# Side-chain swaps in a minibinder against a DUF1798 protein

The target is a DUF1798 family protein from Morganellaceae, or possibly one domain of it. Its site is mostly helical, with a short stretch of loop, and mixes aromatic, acidic and polar side chains.

Target sequence: MKRVLAFKEKVIELEQLLNTGYPRYRFDRDTSMEISQKITELKDFASQLTKQLKKQYASSELTEFEMAFIEPAISDSYMKGIDKIRRGAKPSQSVYDNLQETLSTLDYWILHIEDYQNK

Starting minibinder, 69 residues: HESPAAKRRRAARKRKEIARHRGSMAVLERIYERKRKSGTLTERELGFFLAFMAIYQNRIAVHQREIRQ

Predicted complex (target, then binder):
């Protein structure tokens, strides 16, 4: 749980930073470098989080459903358009849509796990 | 104000998202059917399945509405 909450915070930080590019999502050099760093940190964290969740699944701390639901939210394939931003491309609408969907997925997953922990 | 070509591109993106959600639902349905048939489905798993299928259905409904806008 603790690492899933931390991952959610990193996604929020990236979203907030991307939103500073109003109205056309253009970034100065310093902001572009910060975005690139956040993307790298997010991908590294996602890799470590995936390994932890797989261990929890293997030890029956997570059900197959719980693993199947969260896995797309932390997968590199879900963040596919983000890599172009590192090279100075402005974010497409699909990048923002993917971040919002990831946050929604994390929120529902966290709420579900908390409900079962408090029974 | 959105051009017809831009509207078609937006609708295509939304249909792609619908297909992705349907793919995710199919994964959950296969897990559900396997566990139901083998008698290993728990109440925790059934509750999760029902809740998250509803989430995907709602996302699809939203995308369908956005196509019509």
């Amino acid at each position: 749980m603790k690492r899933v909450l931390a991952f959610k915070e990193k996604v929020i930080e990236l979203e907030q930073l991307l939103n500073t590019g109003y109205p056309r999502y253009r970034f100065d050099r310093d902001t572009s470098m910060e975005i690139s760093q956040k993307i790298t940190e997010l991908k590294d964290f996602a890799s470590q989080l995936t390994k932890q969740l797989k261990k929890q699944y293997a030890s029956s701390e997570l059900t197959e459903f719980e693993m199947a639901f969260i896995e797309p939210a932390i997968s590199d394939s879900y963040m596919k358009g983000i890599d172009k931003i590192r090279r100075g491309a402005k974010p497409s609408q699909s990048v923002y849509d993917n971040l919002q969907e990831t946050l929604s997925t994390l929120d529902y997953w966290i709420l579900h796990i908390e409900d079962y922990q408090n029974k | 104000h959105e051009s017809p070509a831009a509207k078609r591109r937006r609708a295509a993106r939304k249909r792609k998202e619908i297909a992705r959600h349907r793919g995710s639902m199919a994964v959950l349905e296969r897990i559900y059917e396997r566990k139901r048939k083998s008698g290993t489905l728990t109440e925790r798993e059934l509750g999760f399945f029902l809740a998250f299928m509803a989430i995907y259905q709602n996302r699809i409904a939203v995308h369908q509405r956005e196509i019509r806008q």

Nothing here has been assayed: all structures and effects on binding are a model's predictions. Each step makes one swap in the binder and compares the result with the reference, the best design so far.

## 1. Tyr32Met

Q: Tyr32, in the binder's first helix, rests against target Phe65. Is it true that Tyr32Met would leave binding unaffected?

A: No, predicted binding drops sharply, and the swap is discarded. The model cannot place the variant reliably. A flexible methionine may be a poor substitute for ring-to-ring packing.

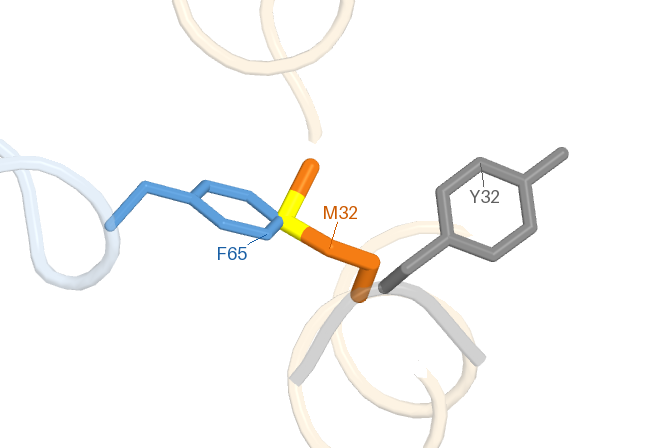
Tyr32Met near target Phe65, with the old side chain gray, the new one orange and target residues blue. Throughout, dashed lines are the polar contacts of just the one model drawn; the text counts only contacts that most of the models share.

## 2. Tyr32Val

Q: Tyr32Val puts a short, branched side chain at the same contact with target Phe65. Is its effect on affinity enhancing, neutral or detrimental?

A: Detrimental, the model predicts, so Tyr32 stays. Valine still reaches Phe65, while contacts shift elsewhere. It probably covers that ring less well than tyrosine.

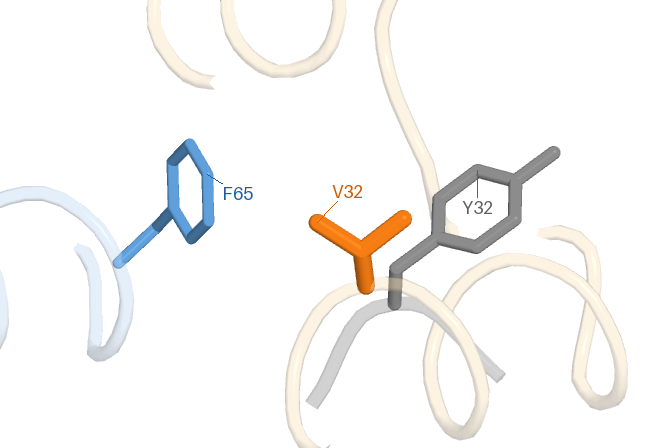
Tyr32Val beside target Phe65.

## 3. Glu45Phe

Q: Glu45, in the binder's second helix, lies against target Thr63 and Phe65. Would Glu45Phe make a stronger or weaker candidate?

A: Much weaker, by prediction, and it is dropped. No dependable complex emerges, perhaps because the ring is too bulky here.

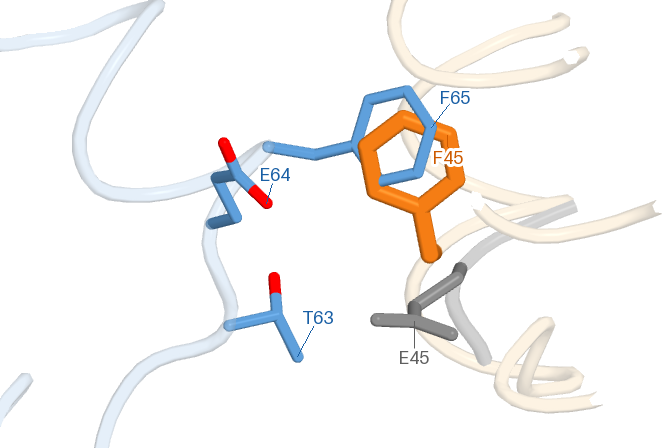
Glu45Phe with target Thr63, Glu64 and Phe65.

## 4. Glu17Phe

Q: Glu17, in the first helix, sits near target Glu101, another negative charge. Would Glu17Phe leave binding unaffected?

A: No, predicted binding rises greatly, and this variant becomes the reference. Phe17 lies across target Asp97, Asn98 and Glu101, and binder His63 gains a hydrogen bond to Glu101. Both charge relief and added packing probably contribute.

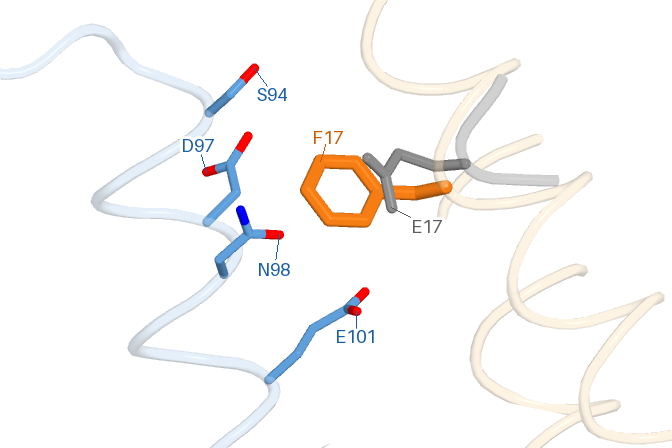
Glu17Phe among target Ser94, Asp97, Asn98 and Glu101.

## 5. Tyr56Phe

Q: Tyr56, in the second helix, touches target Phe69. Is Tyr56Phe, which removes the hydroxyl, enhancing, neutral or detrimental?

A: Strongly detrimental in the model, so tyrosine remains. The variant has no reliable placement. The hydroxyl may matter, but the Phe69 contact does not explain why.

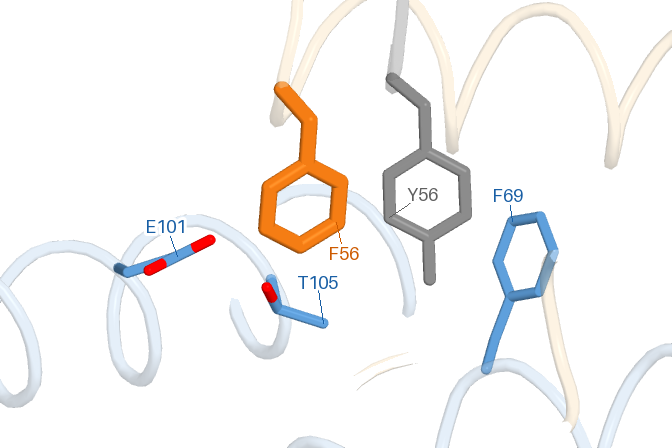
Tyr56Phe with target Phe69, Glu101 and Thr105.

## 6. Arg59His

Q: Arg59, in the second helix, hydrogen-bonds to target Ser104 and Thr105. Would Arg59His be a stronger or weaker candidate?

A: Far weaker, the prediction says, and Arg59 stays. The binding arrangement becomes uncertain. Histidine may be too short to supply polar contacts that this reference relies on.

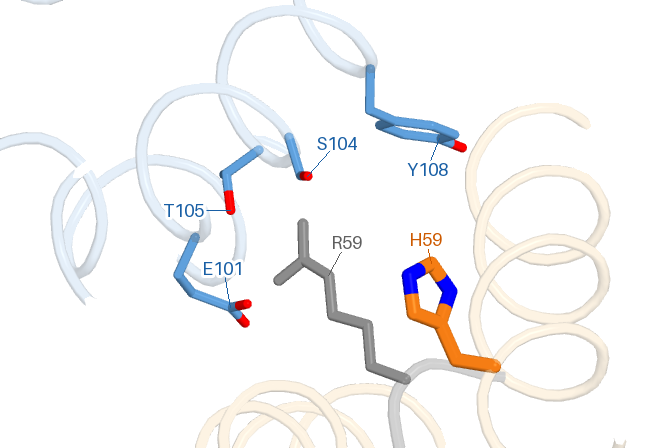
Arg59His near target Glu101, Ser104, Thr105 and Tyr108.

## 7. Phe48Asp

Q: Phe48, in the second helix, presses against target Glu66 and His112. Is it true that Phe48Asp would leave binding unchanged?

A: No, computed binding rises, giving a new reference. Asp48 hydrogen-bonds to target Thr63 and touches Phe65 and Glu66, while binder Arg44 gains a hydrogen bond to the backbone of target Glu61. A smaller residue may fit better, enough to offset the like charge of Glu66.

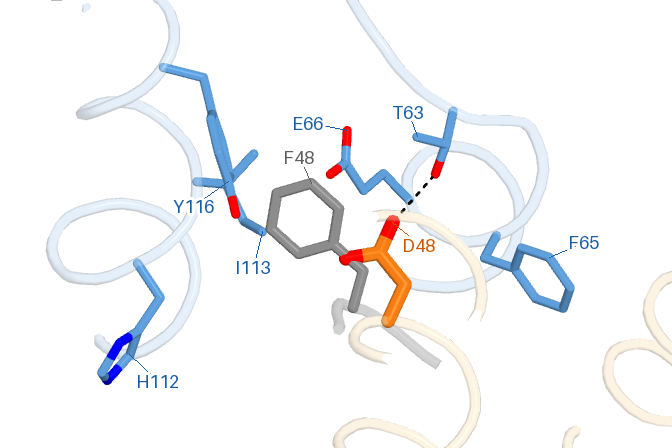
Phe48Asp with target Thr63, Phe65, Glu66 and His112.

## 8. Arg30Ala

Q: Arg30, in the first helix, makes no lasting contact with the target. Is Arg30Ala enhancing, neutral or detrimental?

A: Highly detrimental to predicted affinity, so it is rejected. Alanine makes no lasting contact either, yet binder Phe17 loses target Asp97 and Asn98, and binder Arg20 loses its salt bridge to Glu101. The effect seems indirect, possibly a shift of the helix.

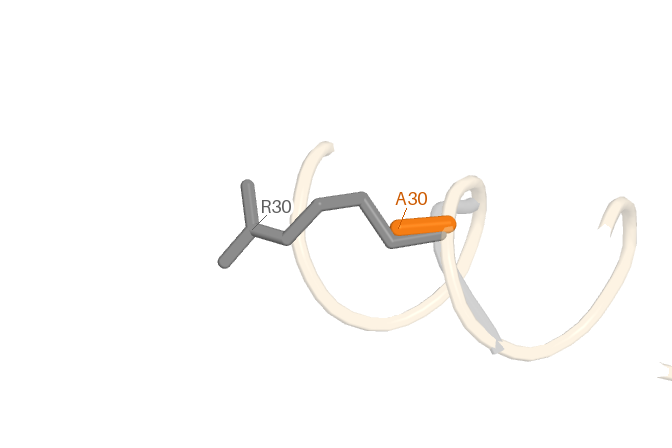
Arg30Ala, with no target residue near enough to draw.

## 9. Glu45Trp

Q: Glu45Trp replaces the glutamate lying against target Thr63 and Phe65. Would this candidate be stronger or weaker?

A: Much weaker, according to the model, and the reference stands. No trustworthy complex is found. As with phenylalanine, a large ring probably crowds this spot.

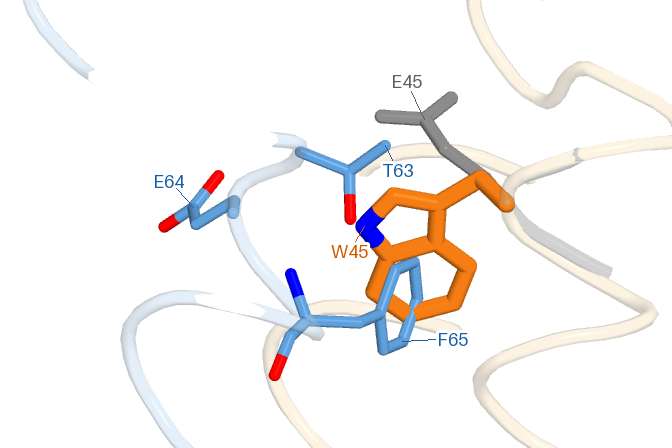
Glu45Trp beside target Thr63, Glu64 and Phe65.

## 10. Ile31Tyr

Q: Ile31, in the first helix, contacts target Glu64 and Phe65. Would binding be unaffected by Ile31Tyr?

A: No, predicted binding falls steeply, so isoleucine is kept. The model cannot settle on a placement, suggesting that the long, rigid ring does not fit where a compact side chain does.

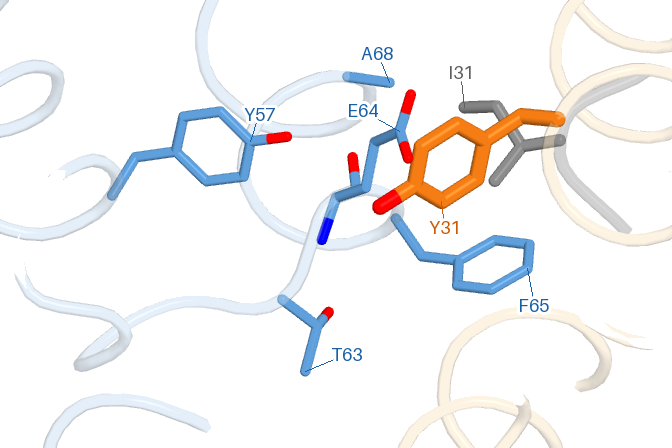
Ile31Tyr near target Glu64, Phe65 and Ala68.

## 11. Glu45Asp

Q: Glu45Asp keeps the charge but shortens the side chain touching target Thr63 and Phe65. Is that enhancing, neutral or detrimental?

A: Detrimental, as computed, and Glu45 stays. Aspartate keeps Phe65 but loses Thr63, and binder Phe17 and Arg20 lose contacts too. Charge alone appears insufficient without the packing.

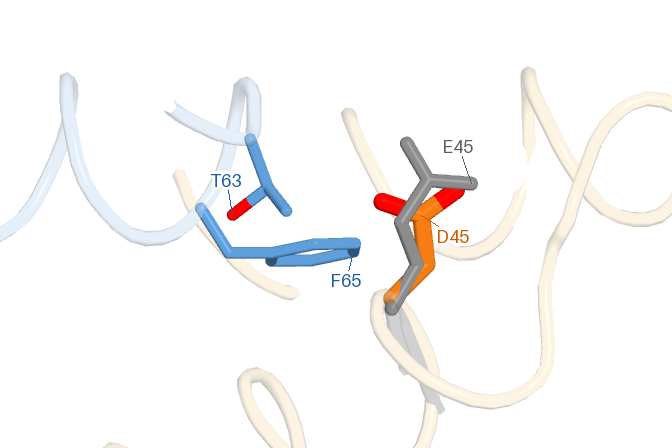
Glu45Asp with target Thr63 and Phe65.

## 12. Asp48Leu

Q: Binder Asp48 hydrogen-bonds to target Thr63 and touches Phe65 and Glu66. Would Asp48Leu be stronger or weaker?

A: Neither; it is predicted to be about equivalent, and Asp48 remains. Leucine rests on Thr63 and Glu66, shedding both the hydrogen bond and the repulsion. This suggests that step 7 owes more to removing phenylalanine than to adding an acid.

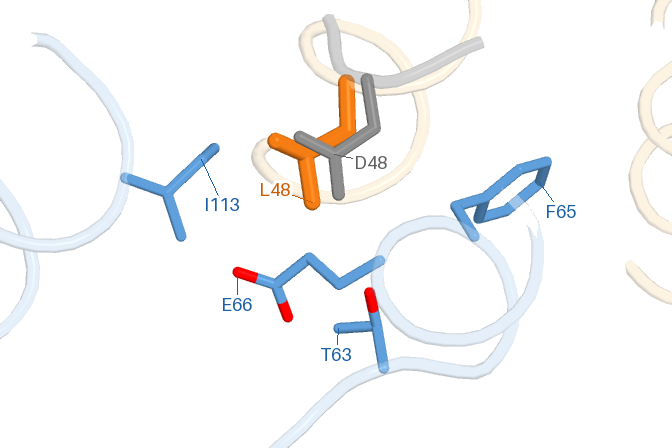
Asp48Leu among target Thr63, Phe65, Glu66 and Ile113.

## 13. Ile55Tyr

Q: Ile55, in the second helix, meets target Phe69 and Tyr108. Is it true that Ile55Tyr would make no difference to binding?

A: No, modelled binding improves, and the swap is carried forward. Tyr55 keeps both contacts and adds packing and hydrogen bonds with target Ser104 and Thr105. Wider coverage of that helix likely outweighs contacts lost by binder Arg20 and Arg59.

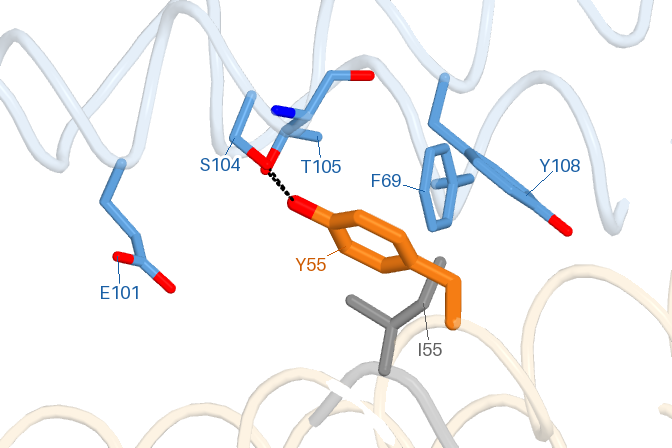
Ile55Tyr with target Phe69, Ser104, Thr105 and Tyr108.

## 14. Arg59Tyr

Q: Binder Arg59 now forms a salt bridge with target Glu101. Is Arg59Tyr enhancing, neutral or detrimental?

A: Neutral in the prediction, so arginine stays. Tyrosine lies against Glu101 and hydrogen-bonds to it, apparently compensating for the salt bridge. It reaches farther than histidine, though the reference has also changed since step 6.

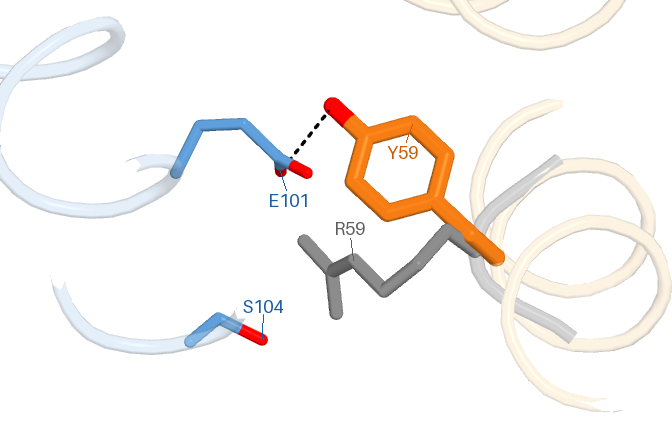
Arg59Tyr near target Glu101 and Ser104.

## 15. Glu45Val

Q: Glu45Val puts a small hydrophobic residue where glutamate meets target Thr63 and Phe65. Is the candidate stronger or weaker?

A: Neither; expected binding is about the same, and Glu45 is retained. Valine preserves both contacts, so fit seems to matter more here than charge.

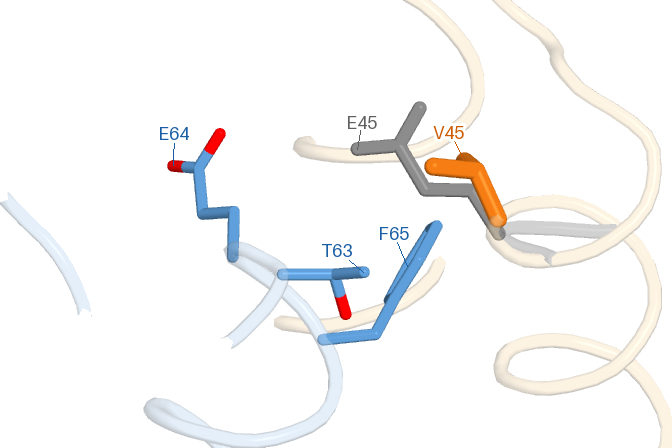
Glu45Val beside target Thr63, Glu64 and Phe65.

## 16. Arg13Asn

Q: Arg13, in the first helix, touches target Gln93 and Ser94 and forms a salt bridge with Asp97. Would Arg13Asn leave binding unaffected?

A: Yes, predicted binding is essentially unaffected, and the reference holds. Asparagine keeps Ser94 and hydrogen-bonds to Asp97, so a neutral polar partner may suffice.

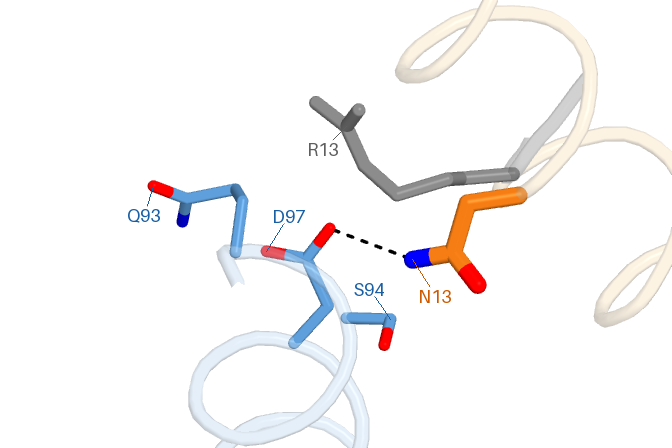
Arg13Asn with target Gln93, Ser94 and Asp97.

## 17. Tyr55Phe

Q: Binder Tyr55 covers target Phe69, Ser104, Thr105 and Tyr108, hydrogen-bonding to the serine and threonine. Is Tyr55Phe enhancing, neutral or detrimental?

A: Neutral, as modelled, and Tyr55 stays. Phenylalanine loses the hydrogen bonds but keeps the packing, which points to the ring as the main source of the gain in step 13.

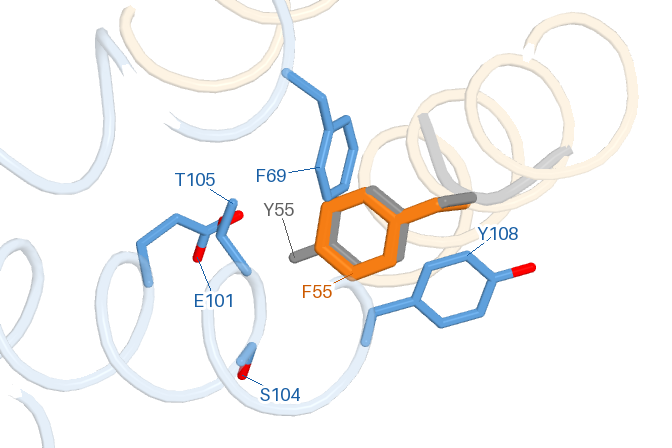
Tyr55Phe among target Phe69, Ser104, Thr105 and Tyr108.

## What this target wants

The best design overall is the reference from step 13, carrying Glu17Phe, Phe48Asp and Ile55Tyr. It is predicted to bind far better than the start, with a confidently modelled interface.

Final sequence: HESPAAKRRRAARKRKFIARHRGSMAVLERIYERKRKSGTLTERELGDFLAFMAYYQNRIAVHQREIRQ

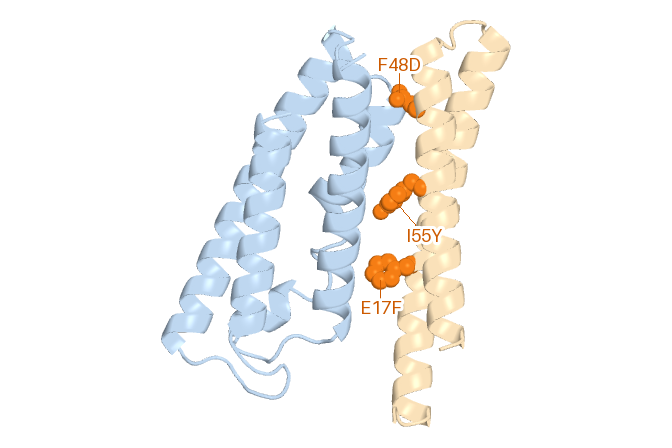
The final complex, with the target pale blue, the binder pale orange and side chains that differ from the start as orange spheres.

The predictions favor close packing around target Phe65, Phe69 and Tyr108. On the binder, that means a compact Ile31, tyrosines at 32 and 56, and an aromatic ring at 55, with or without a hydroxyl. Binder Phe49 and Phe52 share this surface but are untested.

Facing target Asp97 and Glu101, the predictions favor phenylalanine over an acid at binder position 17. They accept a long hydrogen-bond donor, arginine or tyrosine, at 59, and arginine or asparagine at 13. Near target Thr63 they favor modest size: glutamate or valine at binder position 45, and aspartate or leucine at 48.

They disfavor aromatic rings at binder positions 31, 45 and 48, aspartate at 45 and histidine at 59. They also argue against trimming Arg30 or the Tyr56 hydroxyl, although direct contacts do not explain the value of either.